User: The target is an Hpt domain-containing protein from Leptospiraceae.

Target sequence: MNDPEDQAWLKDMIVSLLENMTVRMQNLTELVQSKEAKELQAELHQIKGVAANFGLAAMSKLVVEAEAKVKEGDIEGSVSLSIQVPPVWEETKKELQAKFK

Starting minibinder: ESLAEQFLRHLQERVRRRARARGEEFDIDLRSLFSPEEFDRFASSMRRIFARALAASSPEEFFLPFRIAMEHFEAAVLGGGGPPDFAFFDELAN

A model of the two together, with the target as the first chain:
């Protein structure tokens, strides 16, 4: 049985995820350059929440560790991991977009 | 809000609509049917379903496990008055 509300719900959920993560990745990219610790920590916390909500395991591993390092005061260690996050998201994003061409 | 919470909110509206089509009201809060442990298990299965769906090669293949999950859950609550067997969602995530 086709239910258009189910399809619309799923599409809306994916669009919302893509829009939120676009903002998260833009912010993260700026913060790895500026190295503002408090702001980097807050952004990583947001990304961690999204990754956990959707089970994005590779991203979650990176941001959990990156958040822990900035909490310890190891900004450079956090940045080194944070740089790896946008490429992981790009791969997931491509997979999601291919499903809704 | 987690994937499982979003799914359950949508399912709540879906079940209410289906009951009304039969001339009935469905007033049970679906979240209330779970113990905390049952909800954690359900949420884990939903995340695994999403993760596996990311490997799908088409929109229909991506959507299918979510549709199956919704139909199974709805049948359990409208027919049996309780949540479905959680092992079903573990198998679906396979």
């Amino acid at each position: 049985m086709n239910d258009p509300e189910d399809q619309a719900w799923l599409k809306d959920m994916i669009v919302s995820l893509l829009e939120n993560m676009t903002v998260r990745m833009q912010n993260l990219t700026e913060l790895v350059q500026s190295k503002e610790a408090k702001e980097l920590q807050a952004e990583l916390h947001q990304i961690k929440g999204v990754a956990a909500n959707f089970g994005l395991a590779a991203m979650s591993k990176l941001v959990v560790e990156a958040e822990a390092k900035v909490k310890e005061g190891d900004i450079e260690g956090s940045v080194s991991l944070s740089i790896q996050v946008p490429p992981v998201w790009e791969e997931t994003k491509k997979e999601l977009q291919a499903k809704f061409k | 809000e987690s994937l499982a919470e979003q799914f359950l909110r949508h399912l709540q509206e879906r079940v209410r609509r289906r009951a009304r089509a039969r001339g009935e009201e469905f007033d049970i809060d679906l979240r209330s049917l779970f113990s905390p442990e049952e909800f954690d298990r359900f949420a884990s299965s939903m995340r695994r379903i999403f993760a596996r769906a990311l490997a799908a090669s088409s929109p229909e293949e991506f959507f299918l496990p979510f549709r199956i999950a919704m139909e199974h859950f709805e049948a359990a609550v409208l027919g049996g008055g309780g949540p479905p067997d959680f092992a079903f969602f573990d198998e679906l995530a396979n």

Reply: Every structure here is predicted, and each effect reflects a model's assessment of the interface rather than a measurement.

User: With the starting design as the reference, what does Phe63→Val do in the binder?

Reply: It ranks lower. In the binder's third helix, Phe63 lies against target Asp6, Gln7 and Leu10. Valine keeps Leu10 but trades the others for Met1 and Phe100, perhaps covering this patch less well than the ring.

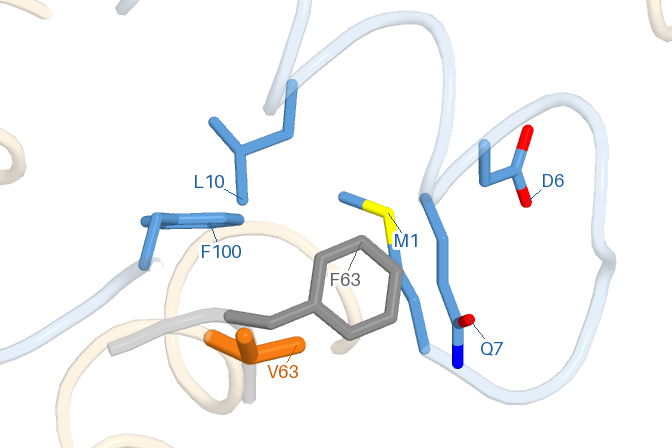
Phe63→Val near target Asp6, Gln7 and Leu10, with the old side chain gray, the new one orange and target residues blue. Dashes in these pictures mark polar contacts in a single prediction; the discussion ignores those that don't recur across predictions.

User: What about Ser2→Ile, His10→Arg and Ser58→Gln together?

Reply: The variant ranks far lower, with no reliable binding arrangement. His10, in the first helix, contacts target Glu5, Asp6 and Trp9 and hydrogen-bonds to Asp6, while both serines are peripheral. That makes His10 the likeliest cause, though it is not isolated.

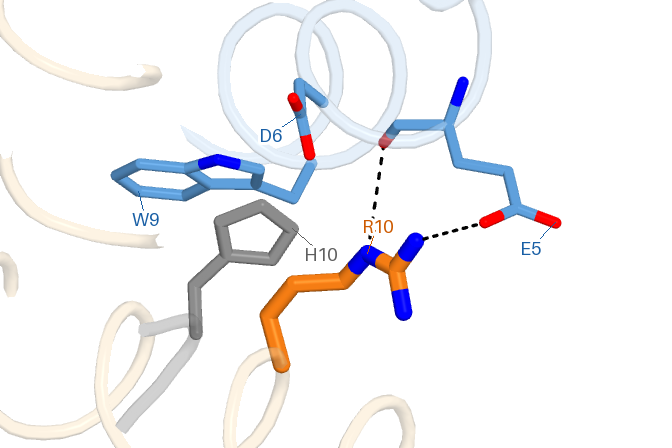
His10→Arg with target Glu5, Asp6 and Trp9.

User: And Arg17→Tyr?

Reply: That is a large predicted loss. Arg17, further along the first helix, forms a salt bridge with target Asp3 and rests against Glu5. Tyrosine makes no lasting contact, suggesting that this acidic patch needs the positive charge.

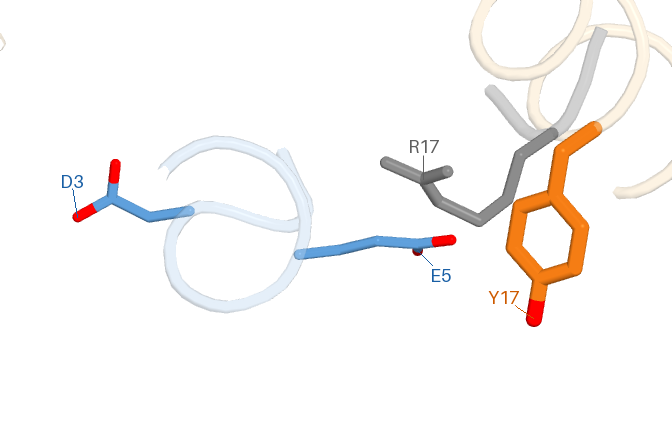
Arg17→Tyr with target Asp3 and Glu5.

User: How do Arg17→Asn, Ala53→Leu and Glu71→Gly fare?

Reply: They rank far lower, and the model cannot place the binder with confidence. Ala53 and Glu71 only graze the target. Short, neutral asparagine cannot replace Arg17's salt bridge, a plausible cause, though the other substitutions may contribute.

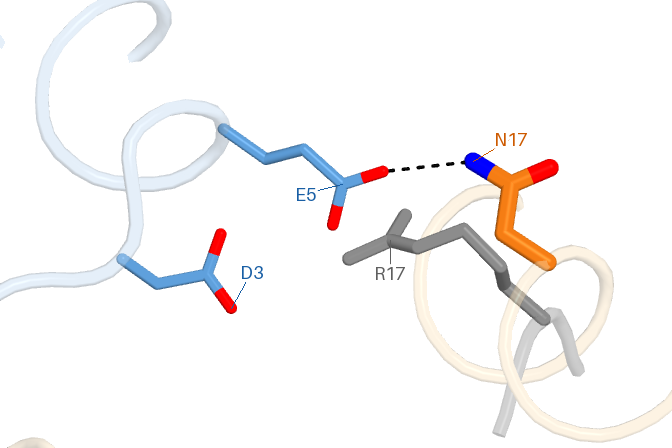
Arg17→Asn with target Asp3 and Glu5.

User: What if Arg17→Tyr comes with Ser58→Asp?

Reply: This is expected to be a weaker binder than the reference. Tyr17 again gives up the salt bridge, and loop residue Asp58 forms no stable contact despite the nearby target Lys99. The loss is smaller than with Tyr17 alone, for reasons the contacts leave unclear.

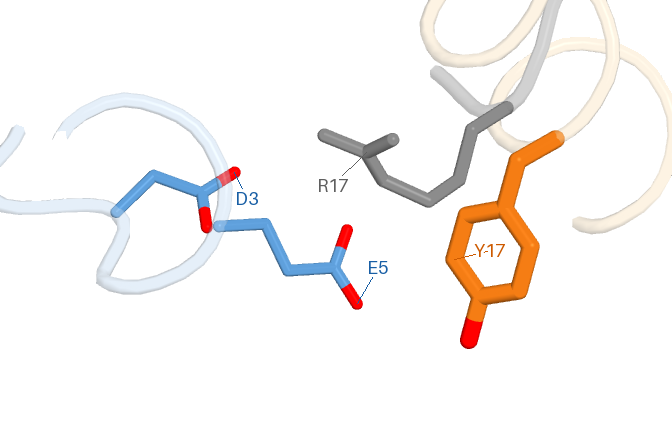
Arg17→Tyr with target Asp3 and Glu5.

User: What does Phe7→Tyr do?

Reply: It ranks lower. Either ring sits against target Trp9 from the first helix. The added hydroxyl may be awkward to accommodate, but the contacts show no clear cause.

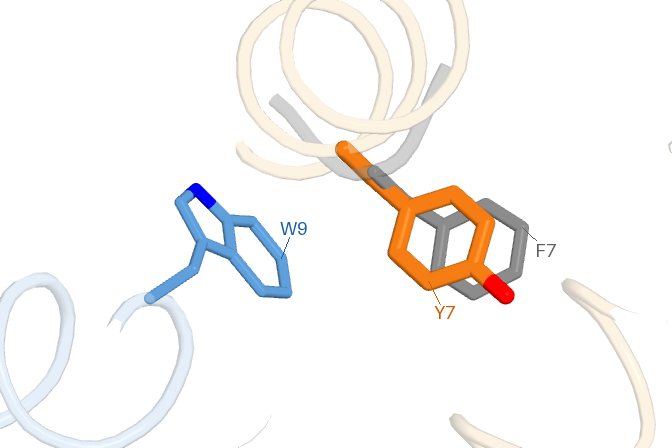
Phe7→Tyr with target Trp9.

User: And Pro59→Ala?

Reply: It brings a predicted gain and becomes the reference. At the start of the third helix, proline contacts target Lys99, whereas alanine meets Phe100. Removing the rigid ring may let this end settle against a more hydrophobic partner.

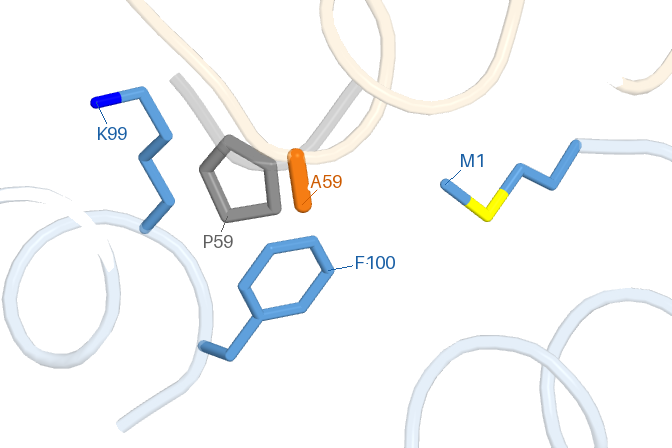
Pro59→Ala with target Met1, Lys99 and Phe100.

User: What happens with Arg47→Phe, Phe50→Tyr and Glu60→Leu?

Reply: The predicted loss is large, and no dependable complex emerges. In the second helix, Arg47 lies along target Asn53, Phe54 and Gly55, and Phe50 nestles among Met13, Ile14, Leu17, Phe54 and Leu56. Glu60 is marginal. A hydroxyl could be costly in Phe50's oily pocket, but the substitutions cannot be separated.

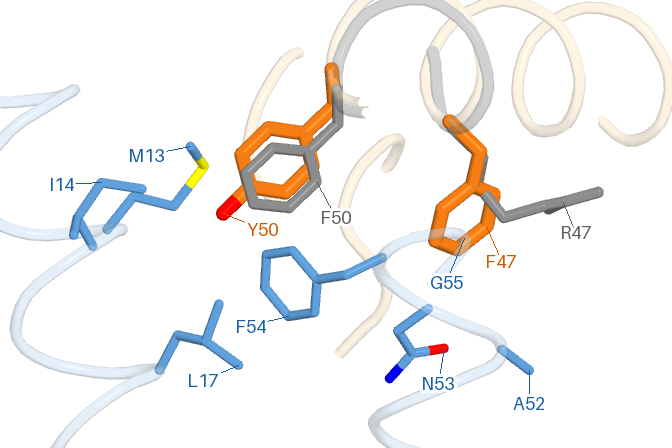
Phe50→Tyr and Arg47→Phe, laid onto the earlier design's pose, with target Met13, Ile14, Leu17, Asn53, Phe54 and Gly55.

User: How about Ala53→Gly with Leu54→Val?

Reply: The pair ranks far higher and is carried forward. Near the end of the second helix, binder residue 53 still only brushes target Lys99. Val54 exchanges leucine's contacts with target Thr92 and Leu96 for Glu95, keeping the backbone hydrogen bond to Lys99. Smaller side chains may seat the helix better, though neither earns the credit alone.

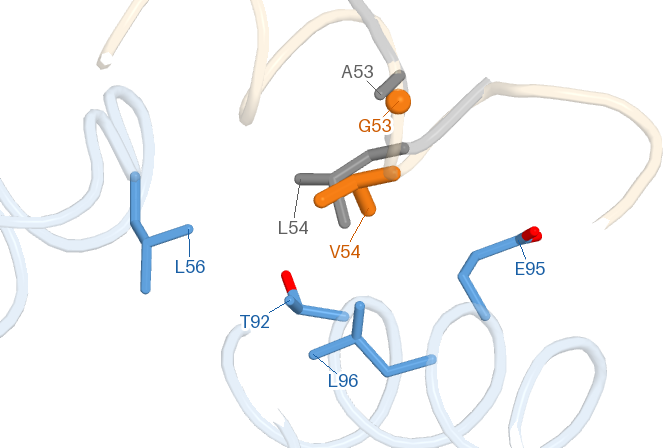
Leu54→Val and Ala53→Gly with target Leu56, Thr92, Glu95 and Leu96.

User: And Arg47→Glu with Met70→Arg?

Reply: Together they rank lower. In the third helix, Met70 touches target Asp6 and Trp9, while Arg70 forms salt bridges with Asp3 and Asp6. Glu47, however, retains only target Gly55, losing Asn53 and Phe54. That loss may outweigh the new charge pairing.

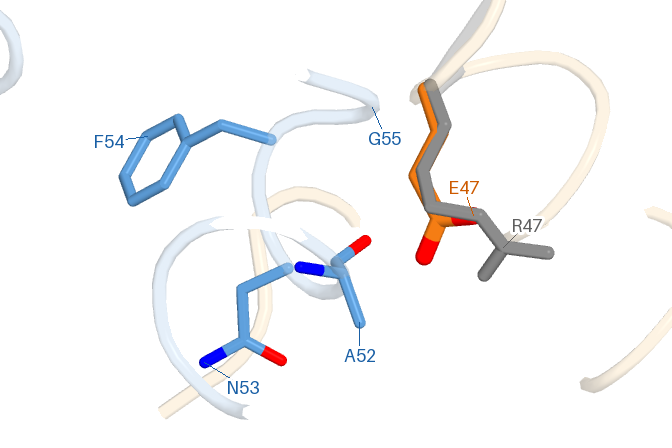
Arg47→Glu with target Ala52, Asn53, Phe54 and Gly55.

User: What does Met70→Leu do?

Reply: The ranking is essentially unchanged, so the reference stays. Leucine keeps the contact with target Asp6 and drops Trp9, suggesting that methionine's reach to that ring matters little.

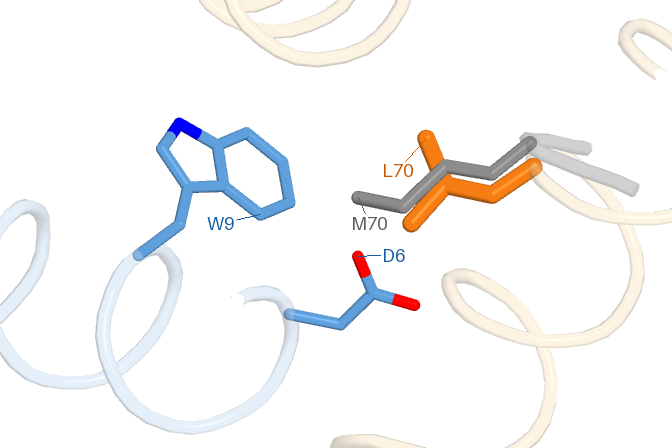
Met70→Leu with target Asp6 and Trp9.

User: What about His10→Arg with Phe62→Gln?

Reply: A much weaker binder is expected, with no trustworthy placement on the target. The variant removes both His10, which hydrogen-bonds to target Asp6, and the third helix's Phe62, which sits among target Leu10, Ile14, Leu96 and Phe100. Polar glutamine seems ill suited there, but His10→Arg also features in an earlier large loss, so either could be responsible.

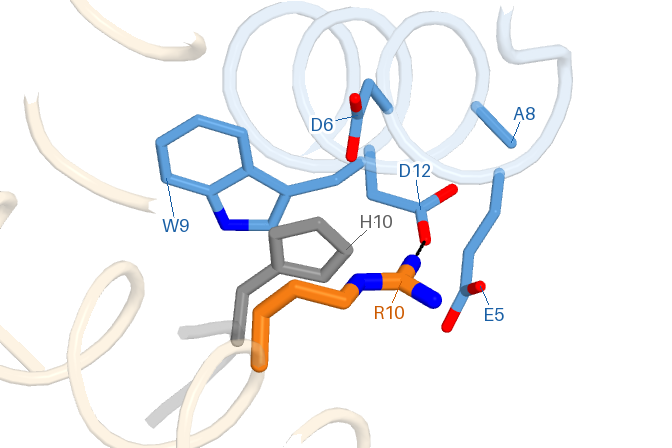
His10→Arg with target Glu5, Asp6 and Trp9.

User: And Phe7→Tyr, Arg17→Asn and Val54→Asn?

Reply: This variant ranks far lower, and its position on the target is uncertain. Tyr7 is already unfavorable alone, and Asn17 cannot form the reference's salt bridges to target Asp3 and Glu5. Asn54 also puts a polar group where valine meets target Glu95, but its share is unknown.

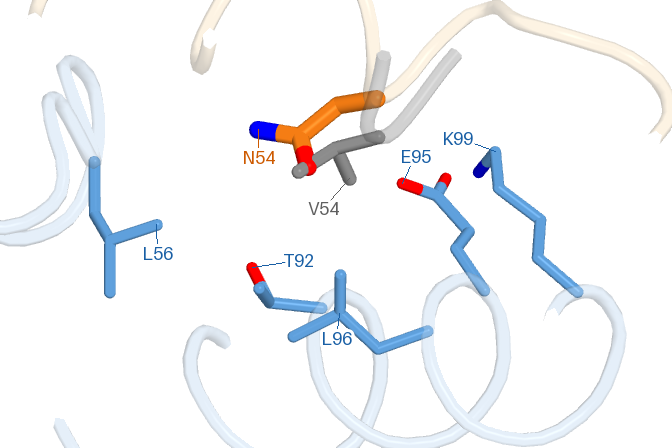
Val54→Asn with target Thr92, Glu95, Leu96 and Lys99.

User: How does Phe63→Val fare in the present reference?

Reply: It is again a predicted loss. Valine keeps target Leu10 and reaches Phe100 but gives up Asp6 and Gln7, much as before. Binder Phe66 also loses target Trp9, so the effect may spread along the helix.

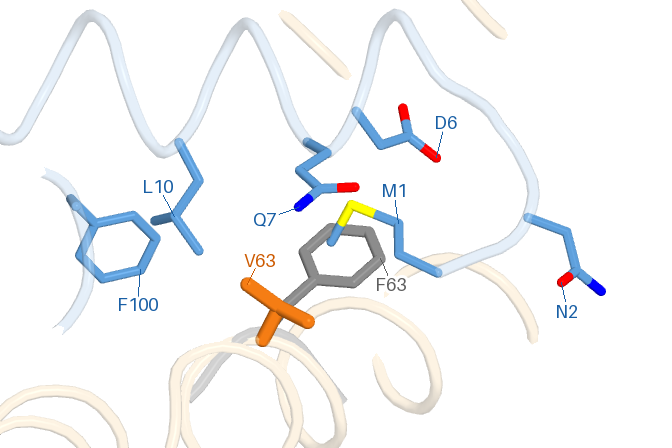
Phe63→Val with target Asp6, Gln7, Leu10 and Phe100.

User: What do Phe62→Ala and Phe63→Arg do?

Reply: They rank lower. Ala62 contacts target Lys99 and Phe100 but no longer reaches Leu10, Ile14 or Leu96, and Arg63 retains only Leu10. Binder Phe50 and Phe66 both pick up target Phe100, perhaps compensating in part for the missing rings.

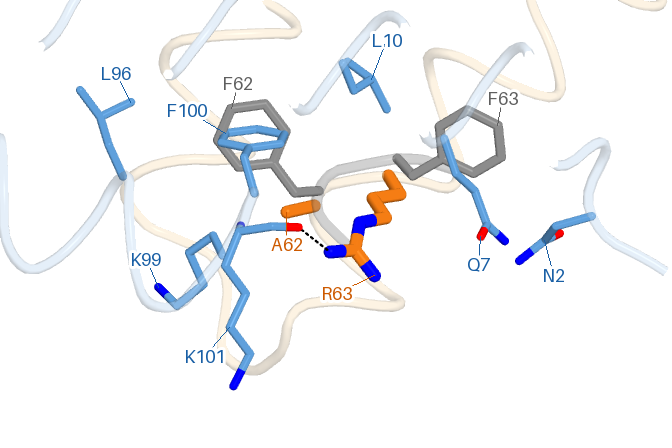
Phe63→Arg and Phe62→Ala with target Gln7, Leu10, Leu96, Lys99 and Phe100.

User: And Arg14→Ile?

Reply: The predicted loss is large. From the first helix, Arg14 lies against target Asp6 and forms a salt bridge with it, whereas isoleucine scarcely reaches it. As at binder position 17, a long, positive side chain appears important.

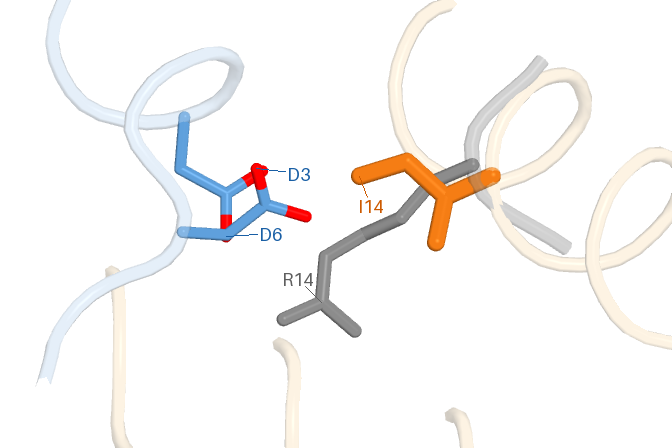
Arg14→Ile with target Asp3 and Asp6.

User: What about Ala55→Arg, Phe63→Val and Met70→Arg?

Reply: The combination ranks higher and becomes the reference. Arg55, ending the second helix, only skims target Lys99, as alanine does. Val63 this time keeps target Asp6, Gln7 and Leu10. Arg70 forms salt bridges with target Asp3 and Asp6, while binder Arg14 shifts to Asp3 and Glu5.

Since Val63 alone ranks lower, this charge network is a plausible source of the gain. Yet the same bridges appear in the lower-ranking Glu47 variant, and Arg70 is never seen alone.

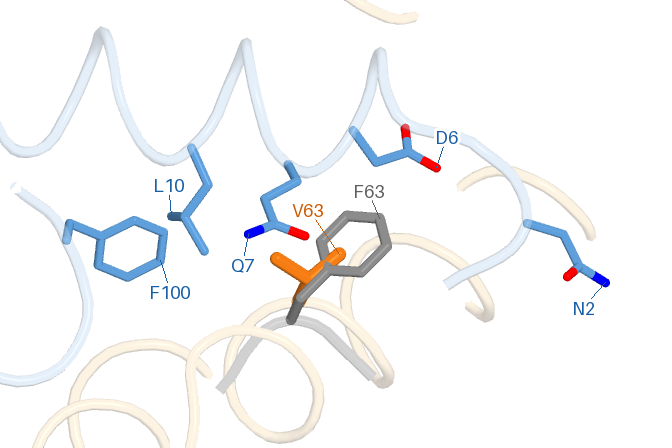
Phe63→Val with target Asp6, Gln7, Leu10 and Phe100.

User: And Gln6→Val with Val63→Gln?

Reply: That variant ranks far lower. In the first helix, Gln6 contacts target Met13 and has a backbone-mediated hydrogen bond with Trp9, whereas Val6 merely rests on Trp9. Gln63 gains a hydrogen bond to target Asn2 but loses Asp6. Binder Leu3 and His10 also lose their hydrogen bonds, suggesting a wider disturbance that either substitution could cause.

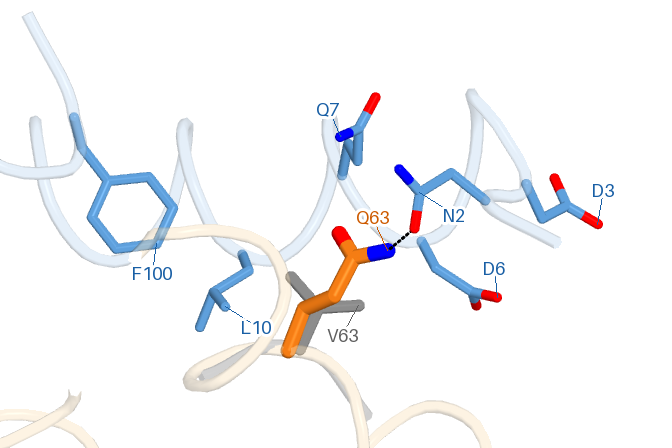
Val63→Gln with target Asn2, Asp6, Gln7 and Leu10.

User: Which design ranks best overall?

Reply: The one carrying Ala53→Gly, Leu54→Val, Ala55→Arg, Pro59→Ala, Phe63→Val and Met70→Arg. It ranks far higher than the start, and its interface is predicted with confidence.

Final sequence: ESLAEQFLRHLQERVRRRARARGEEFDIDLRSLFSPEEFDRFASSMRRIFARGVRASSAEEFVLPFRIAREHFEAAVLGGGGPPDFAFFDELAN

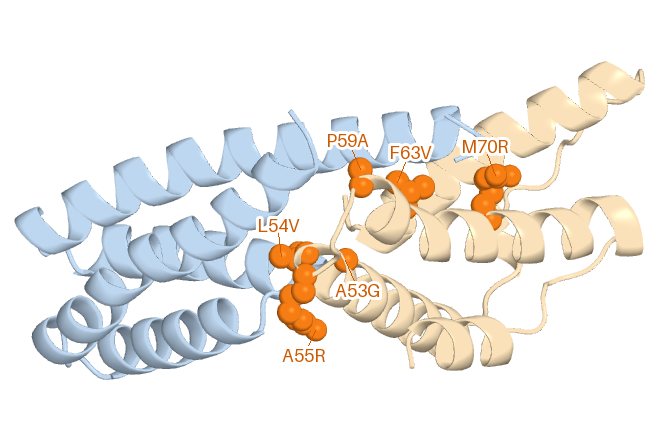
The final complex, with the target pale blue, the binder pale orange and side chains that differ from the start as orange spheres.

User: What does this target want from a binder?

Reply: The predictions favor long, positive side chains facing target Asp3, Glu5 and Asp6. Binder Arg14 and Arg17 have the clearest support, with Arg70 helpful possibly only in combination. They also favor a hydrophobic core, with binder Phe50 and Phe62 covering target Leu10, Met13, Ile14, Leu17, Phe54, Leu96 and Phe100, and Phe7 and Phe66 against target Trp9.

Near the target's C-terminus, small binder residues do well: Ala59, and Gly53 together with Val54, whose backbone hydrogen bond to target Lys99 persists. Binder Gln6, His10 and Arg47 look worth keeping, though that evidence comes from combined substitutions.

The predictions argue against removing the charge at binder position 14 or 17, adding a hydroxyl to Phe7, or shrinking Phe63 to valine on its own. Less certainly, they disfavor polar groups at binder positions 50, 62 and 63.